Scientist: The target is the bacterial protein B174: MPVGGKWVKVASADELSNCQVMGVEAMGIPVALYSVDGEVFATADMCSHGKARLSDGYLDELEIECPLHQGTFDIRTGAPVKAPCVVPVQSFPARIENSEVLVFIDE
The starting minibinder is: RRTRYQIIIIGRRLNDDDLFVKLVIFREEISDDGEEEDSEVLYRYRNIITRGQFRRLVRLFPRRGDDRIRIIVVD

Predicted starting complex, target first:
């Protein structure tokens, strides 16, 4: 059981399904949400390579492409996949409950 | 140093007639050796629009100078 963390409601599941990728704020943290085949994922929204939001980028299957330099991250883990991205971004547990998207923020 | 604009337009098809569209315009500061020194978002647009509206939107962004324009359509 995580200590000091909590699940935060950040979006409707329908809204995320329509846009596939969106930026939200969870307890002051910018978070990118992703919807793929009925599953939801979450990462930090700020690209580690440059000043860009991953939520402004292109989602190809399970890889989010930074909109500025086309480097990619795995949305499940935050790991960099394609150059020029080399530093991971944080990932967060995410789920859908009662048609709402929740993200777990560890305080 | 010079200024370059980067425009990304992503359209996700929702059905035969409509797309969810993201448009972002970045202004980049580029060093003399071609490295990006800074960037900022000048404009964000997200909406559900028709295919005809999407074609008209894309036509608003012809390539100019060193600008980078990327258009992606996803099924």
């Amino acid at each position: 059981m995580p200590v000091g963390g909590k699940w935060v409601k950040v979006a409707s599941a329908d809204e995320l399904s329509n846009c596939q990728v969106m930026g939200v704020e969870a307890m002051g943290i910018p978070v990118a949400l992703y919807s793929v085949d009925g599953e939801v994922f979450a990462t930090a929204d700020m690209c580690s390579h440059g000043k860009a939001r991953l939520s402004d980028g292109y989602l190809d299957e399970l890889e989010i492409e930074c909109p500025l330099h086309q480097g990619t991250f795995d949305i499940r883990t935050g790991a960099p996949v394609k150059a020029p991205c080399v530093v991971p971004v944080q990932s967060f547990p995410a789920r859908i409950e009662n048609s709402e998207v929740l993200v777990f923020i560890d305080e | 140093r010079r200024t370059r604009y980067q425009i990304i337009i992503i359209g996700r098809r929702l059905n035969d007639d409509d797309l969810f569209v993201k448009l972002v315009i970045f202004r980049e500061e580029i060093s003399d050796d071609g490295e990006e020194e800074d960037s900022e978002v000048l404009y964000r647009y997200r909406n559900i629009i028709t295919r005809g509206q999407f074609r008209r939107l894309v036509r608003l962004f012809p390539r100019r100078g060193d600008d980078r324009i990327r258009i992606i359509v996803v099924d």

Colleague: Every structure and binding effect here is computed, not measured.

Scientist: Which way does predicted binding move with alanine in place of the binder's Gly11 and arginine in place of Lys22?

Colleague: Upward, so this candidate becomes the template. On the binder's second strand, Arg22 keeps lysine's hydrogen bonds to the target backbone at Ser55 and Gly57, and also lies against the target's Val21. Its broader tip may help, while Ala11 makes no lasting contact but could steady the first strand. Neither swap can take sole credit.

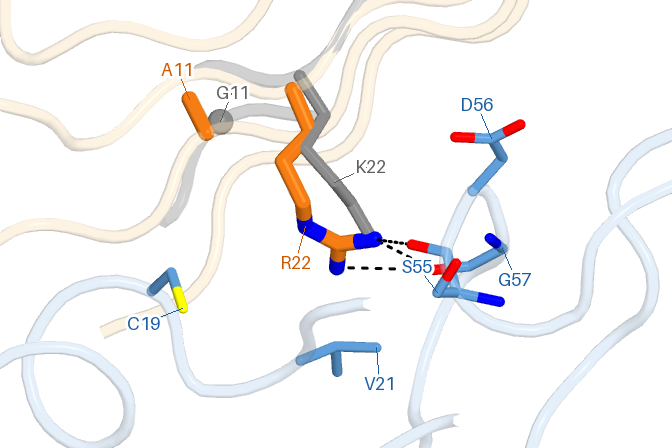
Arginine in place of Lys22 and alanine in place of Gly11, near the target's Val21, Ser55 and Gly57, with old side chains gray, new ones orange and target residues blue. These views use one predicted model apiece and draw its polar contacts as dashes; only those that persist from model to model count as bonds in the text.

Scientist: Compared with the template, do glutamate in place of Asp38 and lysine in place of Arg44 improve binding?

Colleague: No, predicted binding declines. On the third strand, Asp38 only grazes the target's Lys51, and glutamate loses even that. Lys44 keeps the salt bridge to the target's Asp56 but no longer rests against its Arg53, suggesting that charge alone may not replace arginine's flat surface.

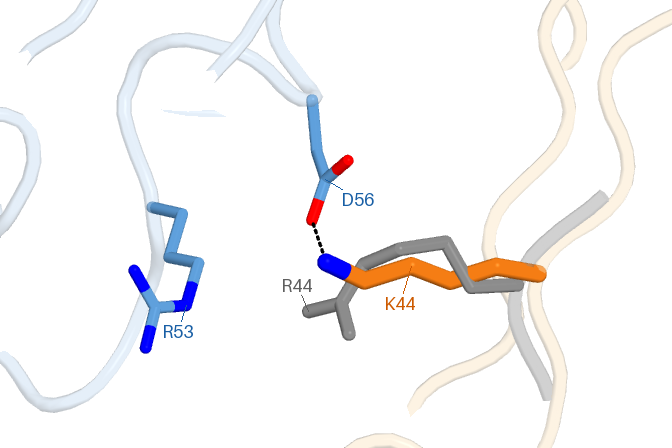
Lysine in place of Arg44, beside the target's Arg53 and Asp56.

Scientist: Do tyrosine in place of Arg12 and aspartate in place of Phe26 make a weaker binder?

Colleague: Yes, far weaker by prediction, with no reliable placement on the target. In the template, Arg12 hydrogen-bonds to the target backbone at Ser17 and Asn18, while Phe26 covers the target's Ala52, Pro67 and Leu68. Tyrosine lacks arginine's multiple hydrogen-bond donors, and aspartate brings charge to a greasy patch. Either could be costly.

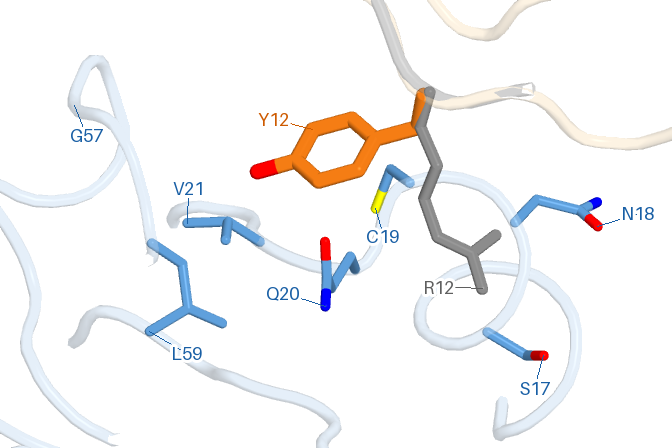
Tyrosine in place of Arg12, overlaid on the template's pose near the target's Ser17, Asn18 and Gln20.

Scientist: With leucine in place of Ile8 and glutamate in place of Asp66, would the binder hold on more firmly?

Colleague: Yes, it is predicted to, and both swaps enter the template. Leu8, on the first strand, meets the target's Pro67 as isoleucine does, and loop position 66 stays clear of the target. Leucine may fit the proline ring better, but the contacts don't explain the gain.

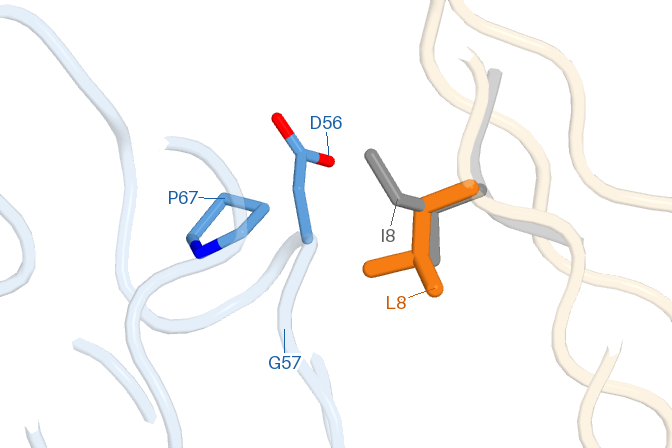
Leucine in place of Ile8, beside the target's Pro67.

Scientist: Where does binding go with asparagine in place of Arg22 and alanine in place of Ser39?

Colleague: Downward, in the prediction. Asn22 merely brushes the target's Ser55 and Asp56, losing arginine's backbone hydrogen bonds and its contact with Val21, probably because it is too short. Ala39, on the third strand, also touches the target's Leu68 more lightly than serine.

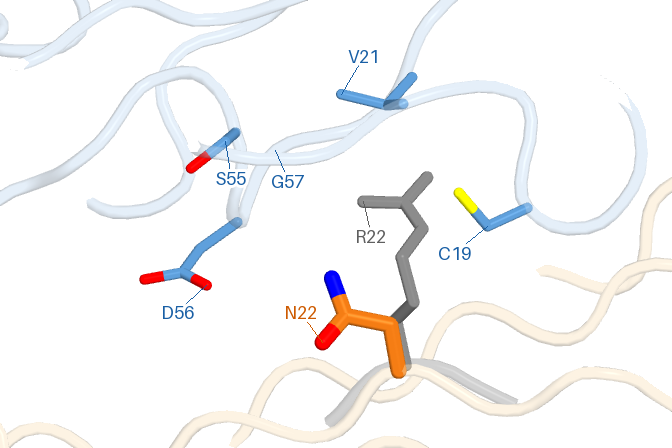
Asparagine in place of Arg22, near the target's Val21, Ser55 and Gly57.

Scientist: Is binding improved by glutamine in place of Arg12, tyrosine in place of Phe20, lysine in place of Arg70 and methionine in place of Ile72?

Colleague: No, predicted binding falls sharply. Tyr20, Lys70 and Met72 keep their respective target partners, Cys19, Glu65 and Tyr58. Gln12 still touches the target's Gln20 but loses the backbone hydrogen bonds to Ser17 and Asn18. That makes it the leading suspect, though four swaps share the result.

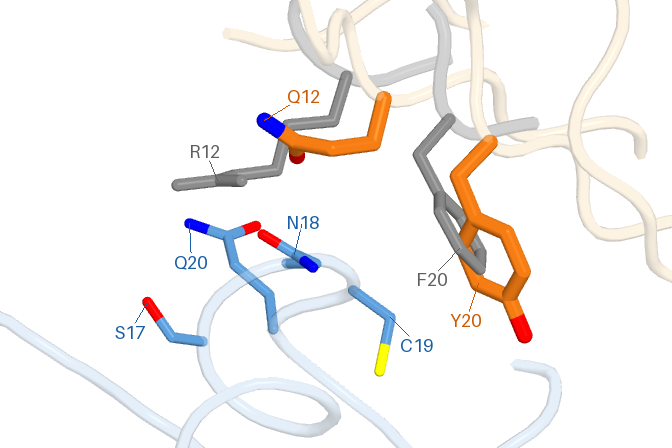
Glutamine in place of Arg12 and tyrosine in place of Phe20, by target residues Ser17 to Gln20.

Scientist: Is the binder weaker with aspartate in place of Phe20, leucine in place of Ser39, serine in place of Asn47 and glutamate in place of Arg55?

Colleague: Yes, it is predicted to be much weaker. Asp20 gives up the ring's contact with the target's Cys19. Leu39 adds a backbone hydrogen bond to the target's Lys51 and reaches its Ala52 and Pro67, but the binder's Leu8 leaves Pro67 and its Gln6 loses a hydrogen bond to Leu68. The binder seems to shift, so local gains can mislead. Its positions 47 and 55 make no lasting contact.

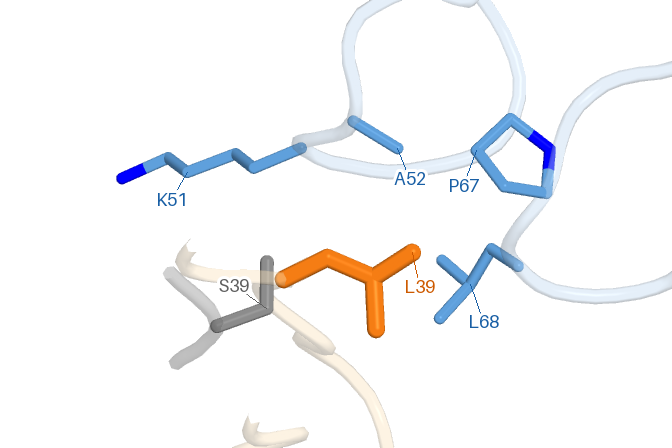
Leucine in place of Ser39, near the target's Lys51, Ala52, Pro67 and Leu68, with the template overlaid on the new pose.

Scientist: Would glutamine in place of Arg44 and phenylalanine in place of Arg46 give a firmer hold?

Colleague: No, the predicted hold is far looser, and the binding position becomes uncertain. In the template, Arg44 pairs with the target's Asp56 and Arg46 hydrogen-bonds to its Val21 backbone. Neutral glutamine cannot form a salt bridge, and phenylalanine's ring has no hydrogen-bond donor, so the third strand probably loses both anchors.

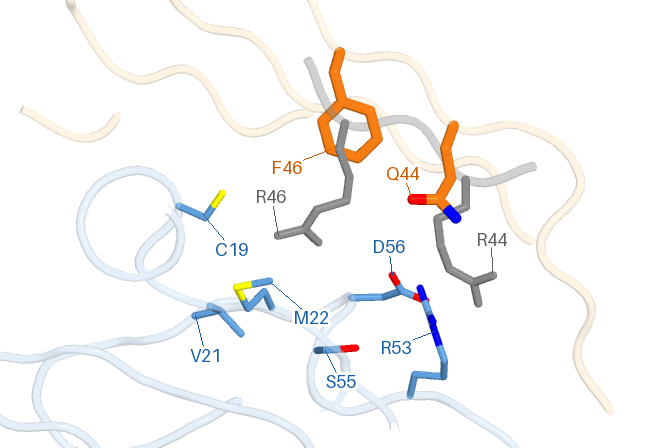
Glutamine in place of Arg44 and phenylalanine in place of Arg46, near the target's Val21, Arg53 and Asp56.

Scientist: In which direction do lysine in place of Leu8 and leucine in place of Glu36 take binding?

Colleague: Steeply downward, as modelled. Lys8 trades nonpolar contact with the target's Pro67 for a hydrogen bond to its backbone. Leu36, in a loop, still touches the target's His69 but cannot hydrogen-bond to it as glutamate does. Each site plausibly suits the template's chemistry better.

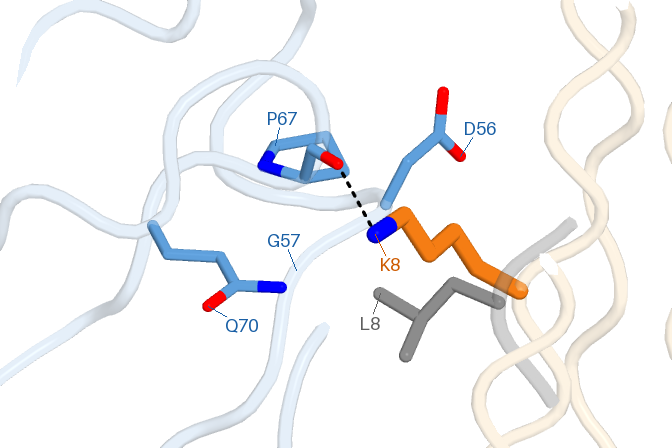
Lysine in place of Leu8, near the target's Pro67 and Gln70.

Scientist: Does binding improve with leucine in place of both Ile10 and Phe26, isoleucine in place of Arg46 and phenylalanine in place of Arg70?

Colleague: No, predicted binding drops heavily, and no dependable complex emerges. The swaps reshape the side chain lying on the target's Gly57 and Tyr58, shrink the one covering its Pro67 and Leu68, and remove the polar links to its Val21 and Glu65. The blame cannot be divided among them.

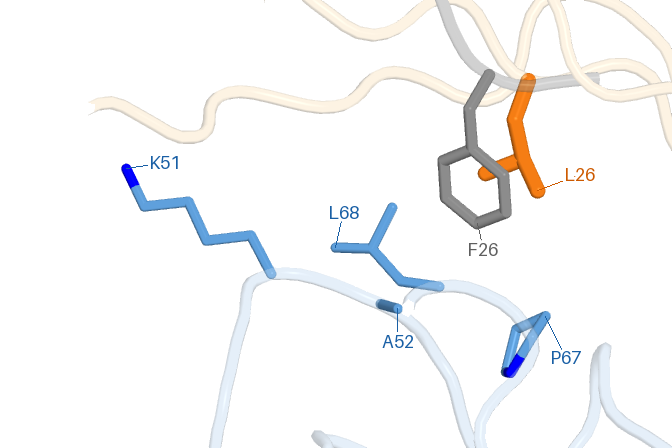
Leucine in place of Phe26, near the target's Ala52, Pro67 and Leu68.

Scientist: Do valine in place of Ile7, asparagine in place of Arg22, tyrosine in place of Phe26 and isoleucine in place of Leu42 weaken binding?

Colleague: Yes, greatly, according to the prediction. Tyr26 keeps phenylalanine's partners, and positions 7 and 42 stay off the target. Asn22 again loses arginine's hydrogen bonds, and the binder's Arg12 lets go of the target backbone at Ser17 and Asn18, bonding to Gln20 instead. Losing both sets of backbone bonds may explain the drop.

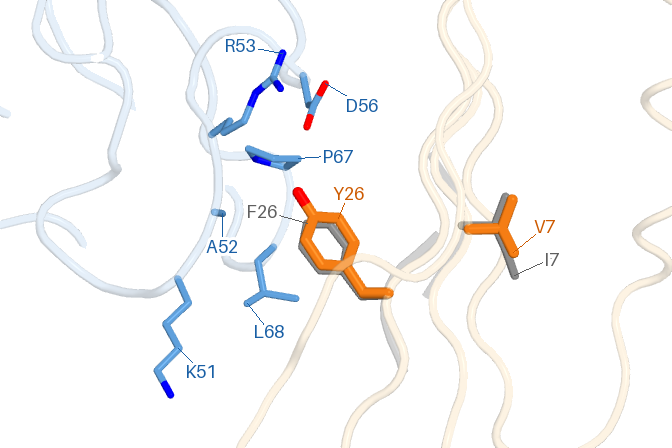
Tyrosine in place of Phe26 and valine in place of Ile7, with the target's Ala52, Pro67 and Leu68.

Scientist: Would the binder grip more firmly with tryptophan in place of Gln6 and asparagine in place of Arg70?

Colleague: No, far less firmly by prediction, and its placement is unreliable. The template's Gln6 hydrogen-bonds to the target's Leu68 backbone and Gln70, an arrangement bulky tryptophan is unlikely to copy. On the fourth strand, asparagine lacks the charge for Arg70's salt bridge to the target's Glu65.

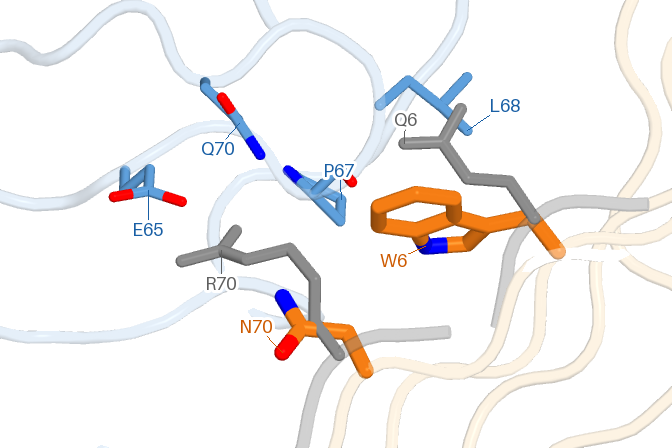
Tryptophan in place of Gln6 and asparagine in place of Arg70, near the target's Glu65, Leu68 and Gln70.

Scientist: How does binding move with aspartate in place of Ser31, leucine in place of Glu37, alanine in place of Ser39 and valine in place of Ile71?

Colleague: Upward in the prediction, and all four join the template. Ala39 sits against the target's Leu68 as serine does, and the others make no lasting contact, so the contacts leave the gain unexplained. It does suggest that Asn22, rather than Ala39, is the problem in the candidate pairing those two.

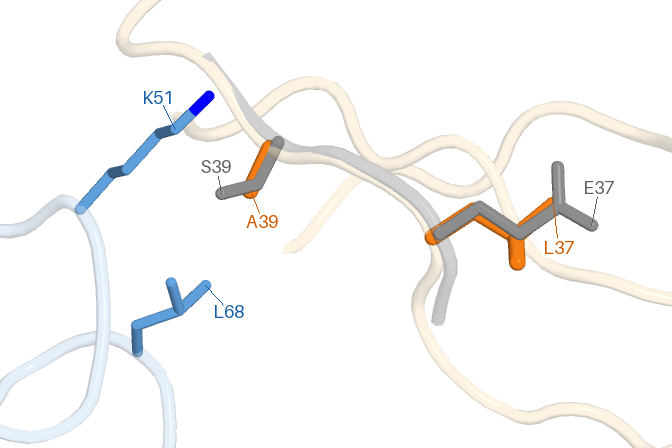
Alanine in place of Ser39 and leucine in place of Glu37, near the target's Lys51 and Leu68.

Scientist: Against that template, do asparagine in place of Arg22 and valine in place of Leu42 improve binding?

Colleague: No, computed binding declines. Position 42 stays away from the target, while Asn22 loses arginine's hold on the target's Val21, Ser55 and Gly57. Every candidate with this asparagine fares worse, which points to a need for reach.

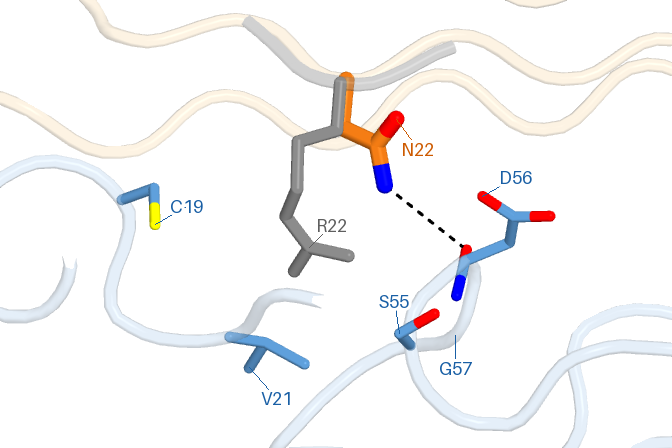
Asparagine in place of Arg22, with the target's Val21, Ser55, Asp56 and Gly57.

Scientist: Is binding weaker with arginine in place of Glu36, glutamine in place of Ala39, isoleucine in place of Arg70 and leucine in place of Ile72?

Colleague: Yes, far weaker as predicted, with no trustworthy pose. The swaps reverse the charge beside the target's His69, add polar bulk by its Leu68, remove the salt bridge to its Glu65 and reshape the side chain on its Tyr58. Any of these might contribute.

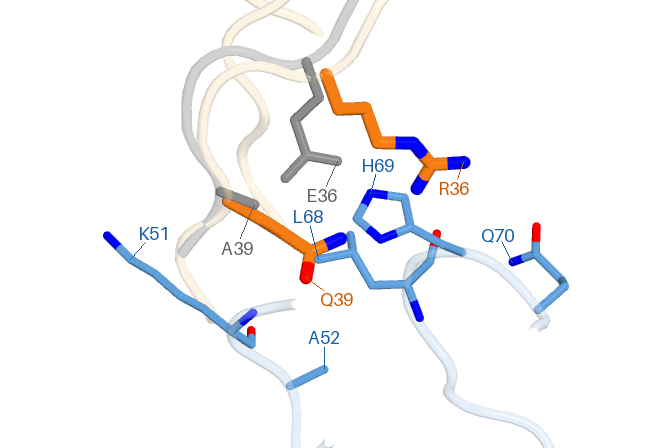
Arginine in place of Glu36 and glutamine in place of Ala39, overlaid on the template's pose near the target's Leu68 and His69.

Scientist: Would serine in place of Ile10, methionine in place of Phe20 and tryptophan in place of both Phe26 and Arg46 tighten the hold?

Colleague: No, the predicted hold loosens greatly, and the binder finds no convincing position. Serine offers less surface to the target's Tyr58, and methionine removes the ring against its Asn18 and Cys19. The tryptophans may crowd the sites at the target's Pro67 and Val21, though no swap is isolated.

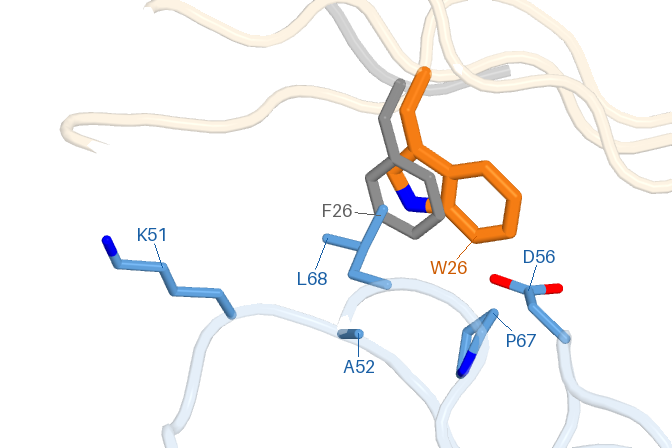
Tryptophan in place of Phe26, near the target's Ala52, Pro67 and Leu68.

Scientist: Which design is best overall?

Colleague: The template carrying Leu8, Ala11, Arg22, Asp31, Leu37, Ala39, Glu66 and Val71. It has a confidently modelled interface and is predicted to bind far better than the starting design: RRTRYQILIIARRLNDDDLFVRLVIFREEIDDDGEELDAEVLYRYRNIITRGQFRRLVRLFPRRGEDRIRVIVVD

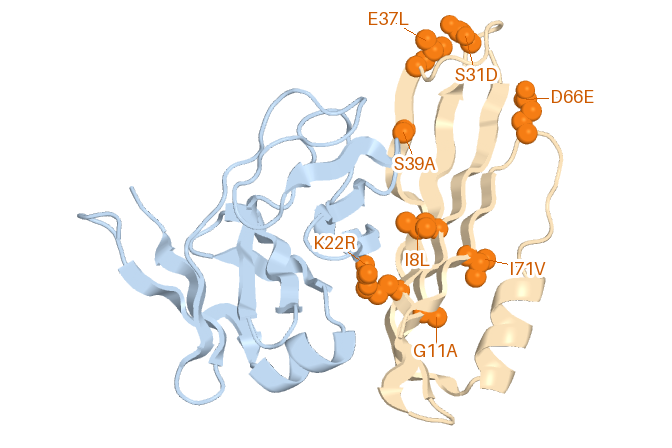
The final complex, with the target pale blue, the binder pale orange and side chains that differ from the start as orange spheres.

Scientist: What does this target want from a binder?

Colleague: The predictions favor a sheet that combines long polar side chains with fitted nonpolar ones, though grouped swaps leave individual roles inferred. Binder arginines at 12, 22 and 46 reach the target backbone at Ser17 and Asn18, Ser55 and Gly57, and Val21, respectively. Binder Arg44 and Arg70 pair with the target's Asp56 and Glu65, while binder Gln6 and Glu36 hydrogen-bond to its Leu68 and His69.

For nonpolar contact, they favor binder Leu8, Phe26 and a small Ala39 around the target's Pro67 and Leu68, binder Ile10 and Ile72 on its Tyr58, and binder Phe20 on its Cys19. They argue against shortening or neutralizing the arginines, putting charge at binder positions 8, 20 or 26, and adding bulk at the expense of existing hydrogen bonds.